# Reshaping a nanobody's loops against a YceI-like protein

The target is a lipid/polyisoprenoid-binding YceI-like domain-containing protein from Actinomycetes, possibly just one domain of it. The site combines strands rich in hydrophobic side chains with loops carrying several charged ones.

Target sequence: MDLKGEWAIVAHTPKGDFDWKLSMEPDGDSFTGTLDLVESKVALEEGRVEGNRLSWKSTLVVPRKLRFSGNATIEGDEIFGEIRMGAFGVRSFGGRRVATEPAG

Starting nanobody, 120 residues: QVQLQESGGGLVQAGGSLRLSCAASGSGSSIYAMGWYRQAPGKQRELVAHSKSNGSTKYADSVKGRFTISRDNAKNTVYLQMNSLKPEDTAVYYCNAEVYFQLLGELDYWGQGTQVTVSS

The predicted pose of the binder on its target:
Amino acid sequence: MDLKGEWAIVAHTPKGDFDWKLSMEPDGDSFTGTLDLVESKVALEEGRVEGNRLSWKSTLVVPRKLRFSGNATIEGDEIFGEIRMGAFGVRSFGGRRVATEPAG
Amino acid sequence: QVQLQESGGGLVQAGGSLRLSCAASGSGSSIYAMGWYRQAPGKQRELVAHSKSNGSTKYADSVKGRFTISRDNAKNTVYLQMNSLKPEDTAVYYCNAEVYFQLLGELDYWGQGTQVTVSS
Repeated sequence: MDLKGEWAIVAHTPKGDFDWKLSMEPDGDSFTGTLDLVESKVALEEGRVEGNRLSWKSTLVVPRKLRFSGNATIEGDEIFGEIRMGAFGVRSFGGRRVATEPAG
Repeated sequence: QVQLQESGGGLVQAGGSLRLSCAASGSGSSIYAMGWYRQAPGKQRELVAHSKSNGSTKYADSVKGRFTISRDNAKNTVYLQMNSLKPEDTAVYYCNAEVYFQLLGELDYWGQGTQVTVSS
């Protein structure tokens, strides 16, 4: 399973779907990266890889300080998963790897 | 963090007028509605007037024709013009803003309140 790169994801919310980006860089059984929500950008912390499954933590600062978790499954160039925020609920998402052909 | 600053409350005689204002400040906010609620002693908080960013408005029946809500979207400020005031309008008036965040969803923000007292 190859998690490296940028992933264009669609998050499903009660007010509609939003385009987010997930960027990941593997390091053994762990990874780092960012989740770009447009309104804010958060780091992926404590990233772990188990087979084709990923888990991580992030901290939102604006509009509130909130530590939340994410999990995902990668199948080829497809990804799907959830963001879990305790009392703020769960946001599901799905998406695909952004094409990364070298420019030169 | 969204913060609401109210002003314009005070003491006024019945038949008089007051104008309340409420300015919203904060980073990255998507404020799609602002409004005014009031709470008189011993009563539940009630809607007075509500304005969406698209210009639509809603008023409590008890204030229709006397109160007018208006909004300056460039300043994220809402105004409540209160005319023909009655003693029954005496209450603490609270500003409300409805803000939508893609991750957290809808959050309501409230001001500290401003006292309006209408004497007979």

Numbering runs sequentially along each chain, without an antibody scheme. All structures and binding changes here are predicted, not measured.

The nanobody starts out binding through CDR3, with its Leu103 among the target's Trp20, Leu37, Leu60, Phe68 and Met85. Each mutant is compared with the parent sequence, meaning the best design up to that point.

## 1. Q102P

The binder's Gln102, in CDR3, lies against the target's Phe18, Trp20 and Glu39, hydrogen bonding to the last two. Incorporating Q102P is predicted to boost affinity, and it is carried forward. Proline gives up those bonds, touches Phe18 and Val38, and takes over Leu103's backbone bond to target Arg91. Its ring may stiffen the loop in a shape that suits the site.

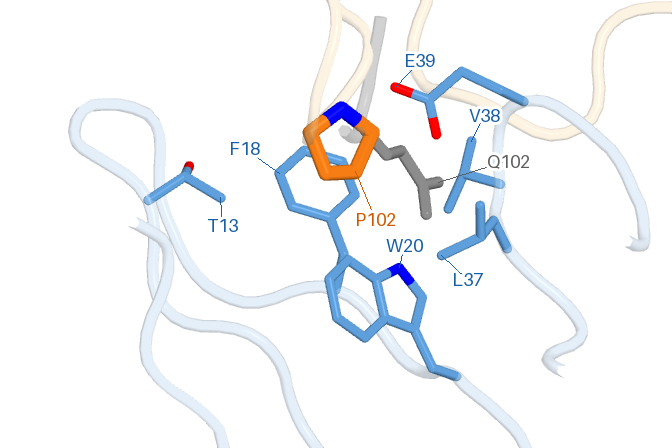
Q102P near Phe18, Trp20 and Glu39, with the old side chain gray, the new one orange and target residues blue. The close-ups each come from a single predicted structure, whose polar contacts are dashed; only those that persist from model to model count as bonds in the text.

## 2. F101Y

Next door, Phe101 touches the target's Val38, Glu39 and Pro63. Once F101Y is made, the modelled interaction is about as before, so the parent sequence stays. Tyrosine keeps Glu39 and Pro63, and its hydroxyl finds no hydrogen-bond partner on the target.

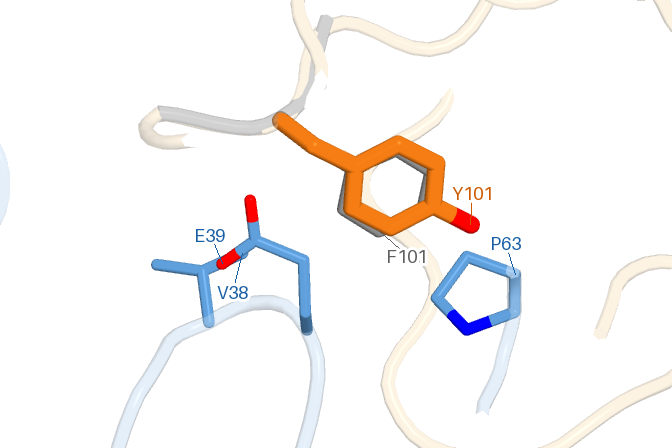
F101Y beside target Val38, Glu39 and Pro63.

## 3. S30R + L104A + L107Y

Ser30 in CDR1 has no steady target contact. In CDR3, Leu104 touches the target's Glu39, Leu60, Pro63, Arg64 and Leu66, while Leu107 meets Pro63 and Arg64. This mutant outperforms the parent sequence in the prediction and replaces it.

Arg30 reaches Phe18, Ala104 keeps only Pro63, and Tyr107 rests on Pro63 while hydrogen bonding to Arg64. The binder's Glu106 also meets target Lys15. The broader grip may outweigh the lost leucine contacts, though no single swap can be credited.

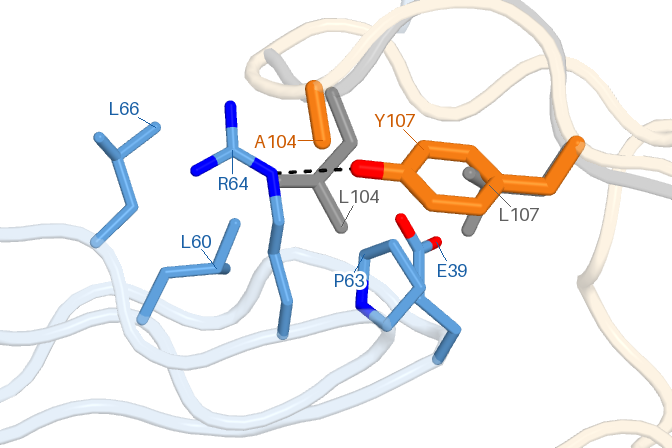
L104A and L107Y with target Glu39, Leu60, Pro63, Arg64 and Leu66.

## 4. F101Y + P102Q + Y107E

Phe101 contacts the target's Glu39 and Pro63, Pro102 meets Phe18, Trp20 and Arg91, and Tyr107 holds Pro63 and Arg64. Introduce these swaps and what you get is a steep decline in predicted binding, so they are dropped. The mutant cannot be placed reliably on the target. F101Y was harmless earlier, which casts suspicion on losing the proline, Tyr107 or both.

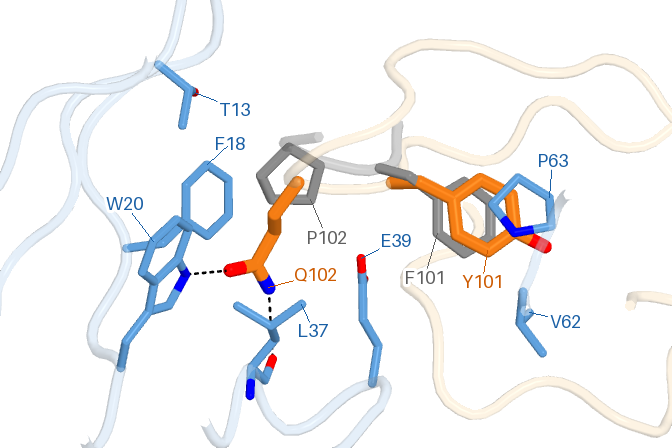
P102Q and F101Y near target Phe18, Trp20, Glu39 and Pro63.

## 5. G28I + F101Y

Gly28 in CDR1 only grazes the target's Glu39, and Phe101 sits against Glu39 and Pro63. Versus the parent sequence, this mutant is predicted to be the stronger binder, and both swaps are kept.

Tyr101 makes the same contacts, and Ile28 merely brushes Val38 and Glu39. The gains are next door: binder Ser27 meets Val62, and Ser29 hydrogen bonds to Glu39. Replacing a flexible glycine may settle CDR1, although G28I is not tested alone.

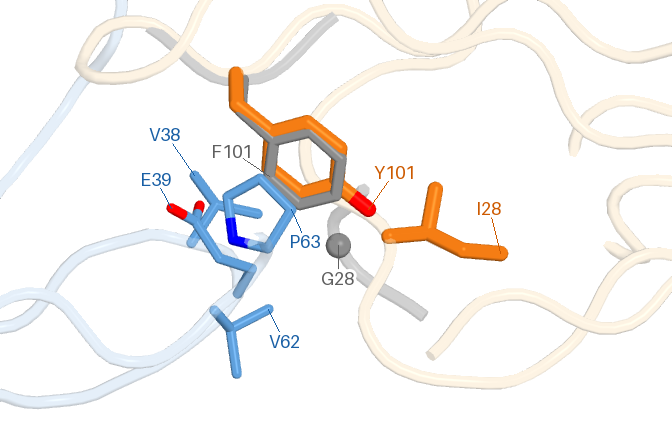
F101Y and G28I with target Val38, Glu39, Val62 and Pro63.

## 6. L103P + A104F + Y109F

In CDR3, Leu103 nestles among the target's Trp20, Leu37, Phe68, Ile83 and Met85. Ala104 touches Pro63, which Tyr109 just skims. Incorporating these swaps is expected to reduce affinity sharply, and none is kept. No trustworthy complex emerges. Proline probably cannot fill the leucine's pocket, but crowding by Phe104 or the change at 109 could contribute.

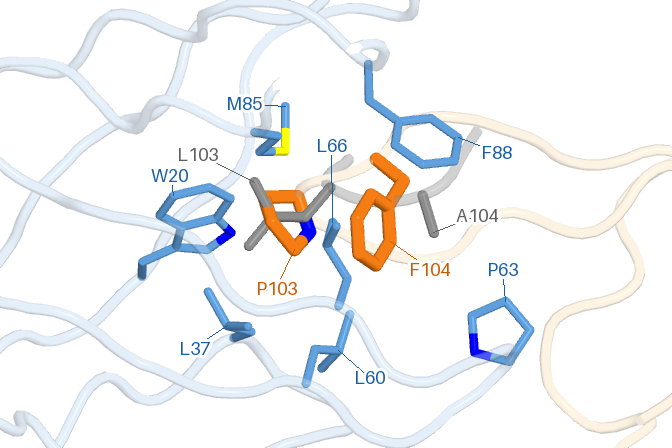
L103P and A104F among target Trp20, Leu37, Leu60, Pro63 and Met85.

## 7. Y101I

Tyr101 lies against the target's Glu39 and Pro63. Once Y101I is made, the predicted interaction is severely undermined, so tyrosine stays. The binding mode becomes uncertain. Since phenylalanine and tyrosine both serve here, the position seems to need a flat aromatic ring, which branched isoleucine cannot mimic.

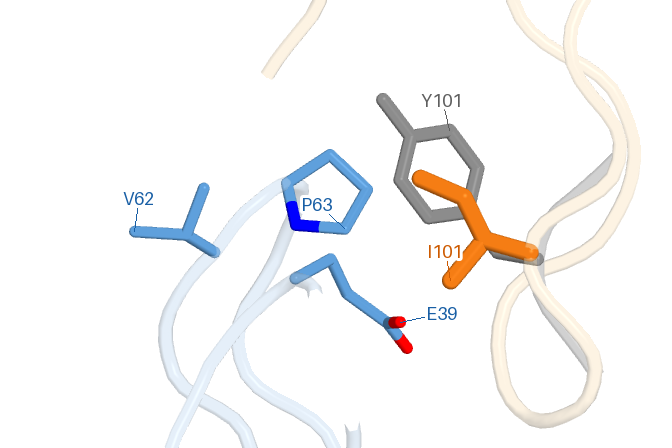
Y101I beside target Glu39, Val62 and Pro63.

## 8. Y32L

Tyr32 in CDR1 rests against the target's Lys15. The Y32L mutant outperforms the parent sequence computationally and takes its place. Leucine keeps that contact, while binder Arg30 gains a hydrogen bond to the Lys15 backbone and Pro102 reaches Thr13. The smaller side chain may let this target loop sit closer.

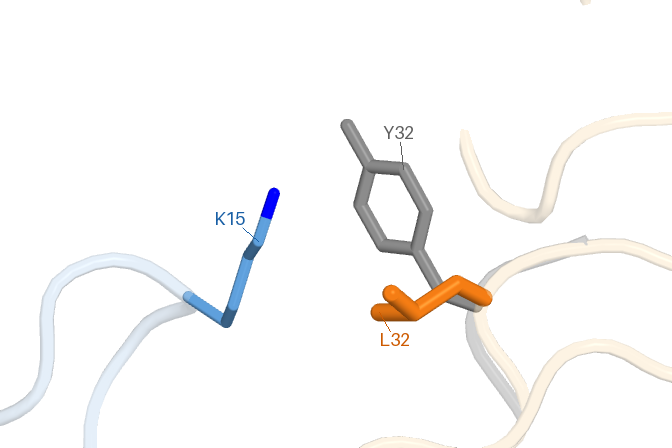
Y32L next to target Lys15.

## 9. I28K

Ile28 makes only glancing contact with the target's Val38 and Glu39. Introduce I28K and predicted binding declines, so isoleucine remains. Lysine touches Val38 and makes a backbone hydrogen bond with Glu39, but no salt bridge. Meanwhile binder Ser27 loses Val62, Ser29 its bond to Glu39, and Pro102 its contact with Thr13. Isoleucine may matter mainly for positioning its neighbours.

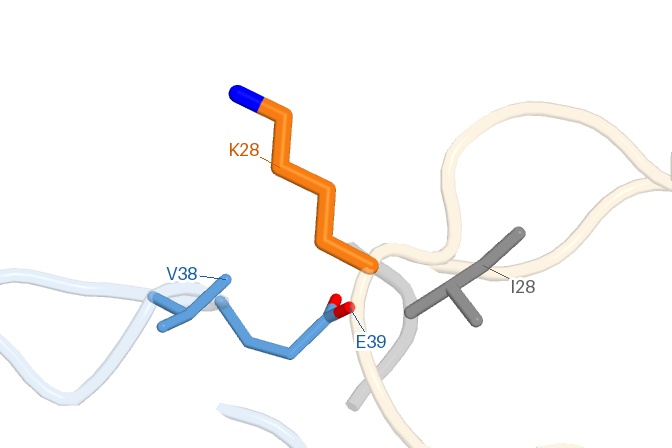
I28K beside target Val38 and Glu39.

## 10. E106D

Glu106 in CDR3 forms a salt bridge with the target's Lys15. Versus the parent sequence, E106D is predicted to be about as good a binder, and it is not adopted. Aspartate keeps the bridge, suggesting that the flexible lysine accommodates either length.

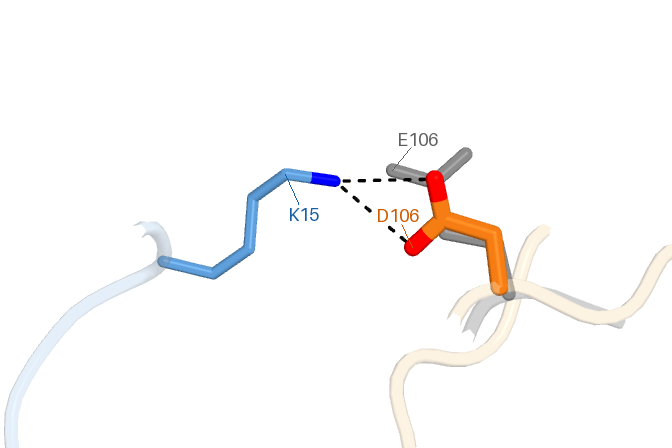
E106D with target Lys15.

## 11. L32D + P102Q + Y107L

Leu32 touches the target's Lys15, Pro102 meets Thr13, Phe18, Trp20 and Arg91, and Tyr107 engages Pro63 and Arg64. Incorporating these swaps is predicted to reduce affinity greatly, and the mutant is discarded.

Asp32 gains a salt bridge to Lys15, and Gln102 a backbone bond with Glu39. However, Leu107 cannot hydrogen bond to Arg64, binder Arg30 lets go of Asp17 and Phe18, and Ser27 leaves Val62. The new polar contacts apparently do not pay for this looser fit, though the blame cannot be divided.

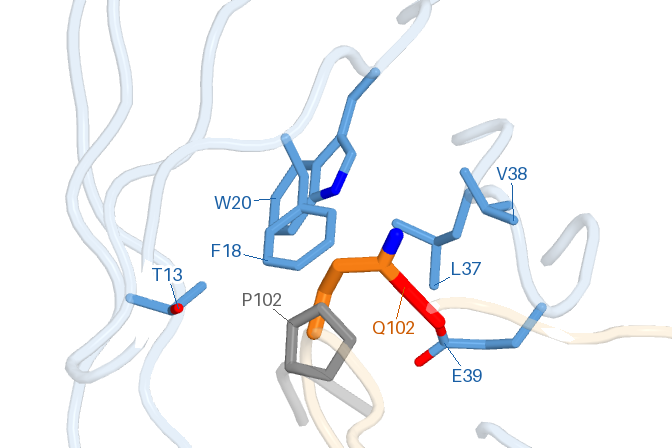
P102Q near target Thr13, Phe18, Trp20 and Glu39.

## 12. Y100E

Tyr100 in CDR3 spans the target's Thr13, Lys15 and Phe18 and hydrogen bonds to Arg91. Once Y100E is made, the modelled interaction is much weaker, so the swap is rejected. Glutamate bonds to Thr13 and still touches Lys15 and Phe18, but loses Arg91 and forms no salt bridge. Binder Pro102 also loses Thr13, and Leu103 loses Leu37. The ring probably braces the loop in a way an acid cannot.

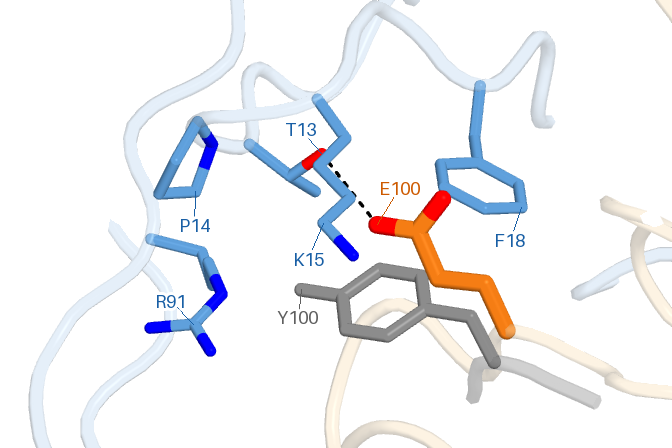
Y100E among target Thr13, Lys15, Phe18 and Arg91.

## 13. I28H + R30H

Ile28 brushes the target's Val38 and Glu39, while Arg30 lies on Phe18 and hydrogen bonds to the backbone of Lys15 and Asp17. This mutant underperforms the parent sequence in the prediction and is set aside. His28 grazes Glu39, and His30 keeps Phe18 but neither backbone bond. Histidine likely lacks arginine's reach, although the swap at 28 may also cost something.

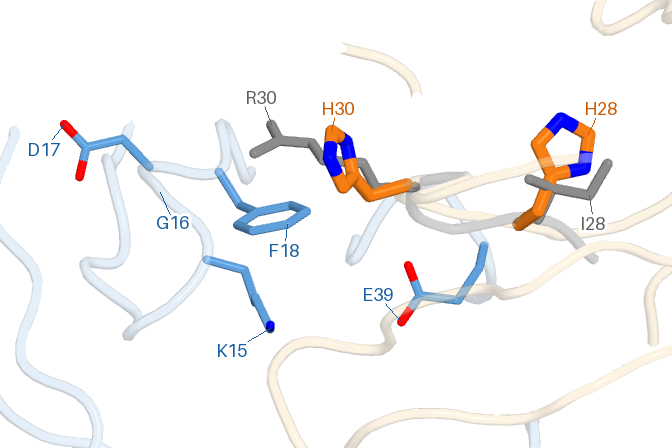
R30H and I28H with target Lys15, Asp17, Phe18 and Glu39.

## 14. E98D

Glu98, early in CDR3, has no lasting contact with the target. Introduce E98D and there is no real shift in predicted binding, so the parent sequence stands. Aspartate also stays clear of the target, and slightly closer contact between binder Tyr107 and target Arg64 brings no evident benefit.

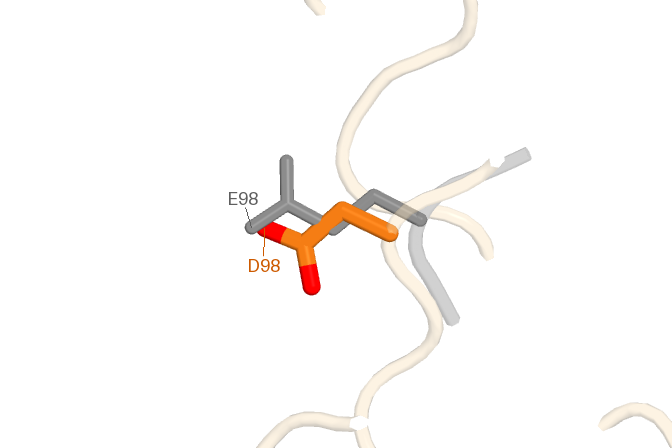
E98D, with no target residue close enough to be drawn.

## 15. E98D + E106D

Glu98 sits off the interface, while Glu106 pairs with the target's Lys15. Versus the parent sequence, the double mutant is expected to bind about equally well, and it is not kept. Asp106 retains the salt bridge and Asp98 stays away from the target, just as each does alone.

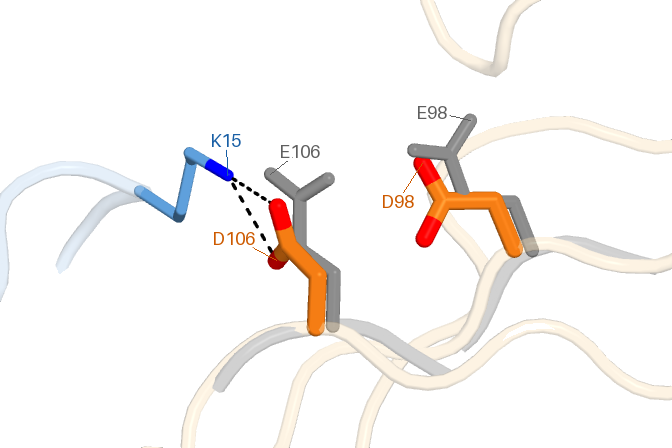
E106D and E98D, shown with target Lys15.

## 16. E98D + V99I + E106D

Neither Glu98 nor its CDR3 neighbour Val99 steadily touches the target, while Glu106 bridges to Lys15. Incorporating these swaps is not predicted to alter affinity appreciably, so the parent sequence remains. Asp98 and Ile99 find no partners, and the bridge persists. Binder Leu32 loses Lys15 and Pro102 loses Thr13, so those contacts seem dispensable here.

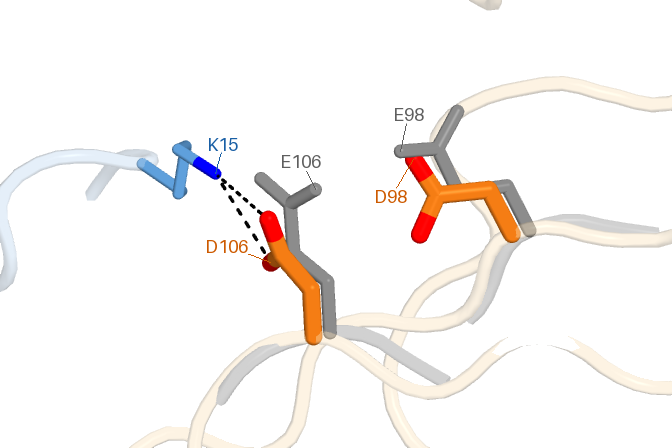
E106D and E98D from this triple mutant, with target Lys15.

## 17. V99I

Val99 makes no regular contact with the target. Once V99I is made alone, the computed interaction is essentially preserved, and valine is retained. Isoleucine does not engage the target either, which probably explains why the extra carbon matters so little.

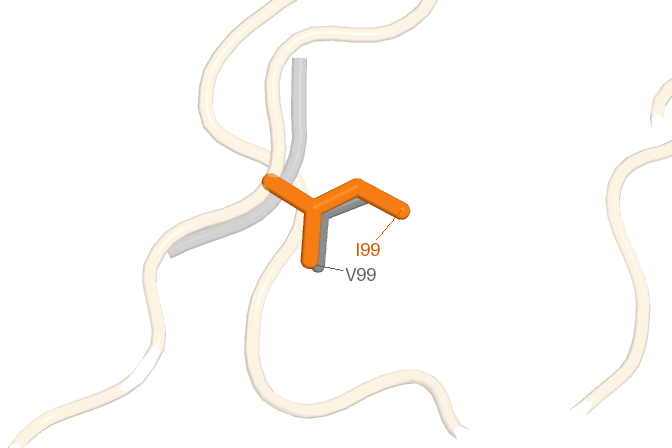
V99I, with no target residue near enough to be drawn.

## 18. R30I + A104T + Y107H

Arg30 holds the target's Lys15, Asp17 and Phe18, Ala104 touches Pro63, and Tyr107 engages Pro63 and Arg64. This mutant falls far below the parent sequence in predicted binding and is dropped.

Thr104 adds contacts with Glu39 and Arg64, and His107 keeps the bond to Arg64. Ile30 still touches Phe18 but cannot hydrogen bond through its side chain, and binder Ser27 and Ser29 lose Val62 and Glu39. A loosened CDR1 is a plausible cause, though no swap is isolated.

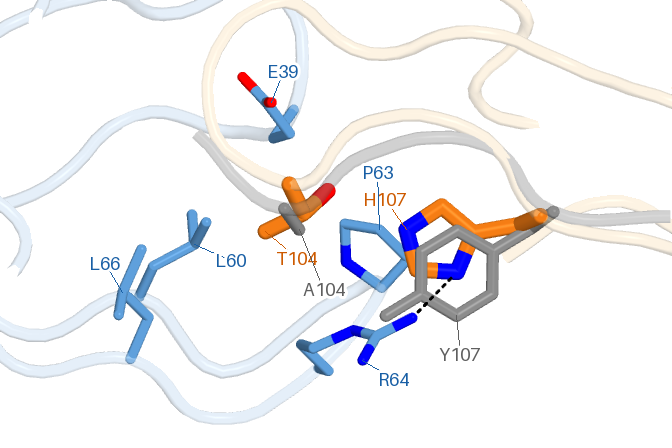
A104T and Y107H with target Glu39, Leu60, Pro63, Arg64 and Leu66.

## What this target wants

The best design is mutant 8, carrying G28I + S30R + Y32L + F101Y + Q102P + L104A + L107Y. It is predicted to bind far better than the start, with a confidently modelled interface.

Final sequence: QVQLQESGGGLVQAGGSLRLSCAASGSISRILAMGWYRQAPGKQRELVAHSKSNGSTKYADSVKGRFTISRDNAKNTVYLQMNSLKPEDTAVYYCNAEVYYPLAGEYDYWGQGTQVTVSS

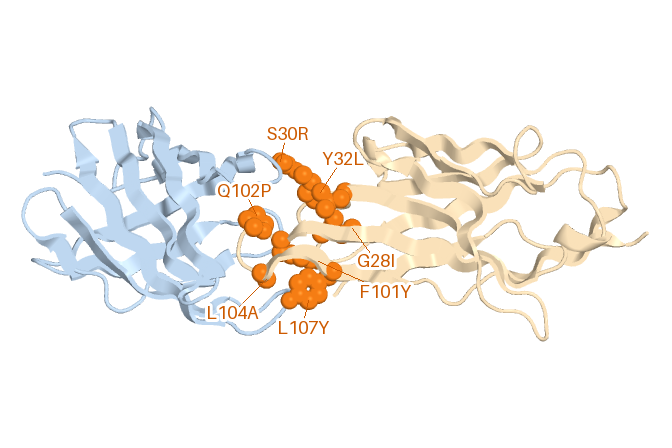
The final complex, with the target pale blue, the binder pale orange and side chains that differ from the start as orange spheres.

The predictions favor a CDR3 with tyrosine at 100 across the target's Thr13, Lys15 and Phe18, an aromatic ring at 101 against Pro63, and proline at 102 beside Phe18 and Trp20. Either acid at 106 pairs with Lys15. Leu103 in the hydrophobic pocket, a small Ala104 and Tyr107 against Pro63 and Arg64 complete the loop, though these positions were only changed in combinations.

In CDR1, they favor isoleucine over lysine at 28 and leucine over tyrosine at 32. Arginine at 30 also appears useful, reaching the backbone of the target's Lys15 and Asp17. Conservative swaps at binder positions 98 and 99 offer nothing.

The predictions argue against replacing the rings at 100 and 101 with glutamate and isoleucine respectively, restoring glutamine at 102, or adding a charge simply because an opposite one lies nearby. A new polar contact is probably a poor trade if it unsettles the neighbouring residues.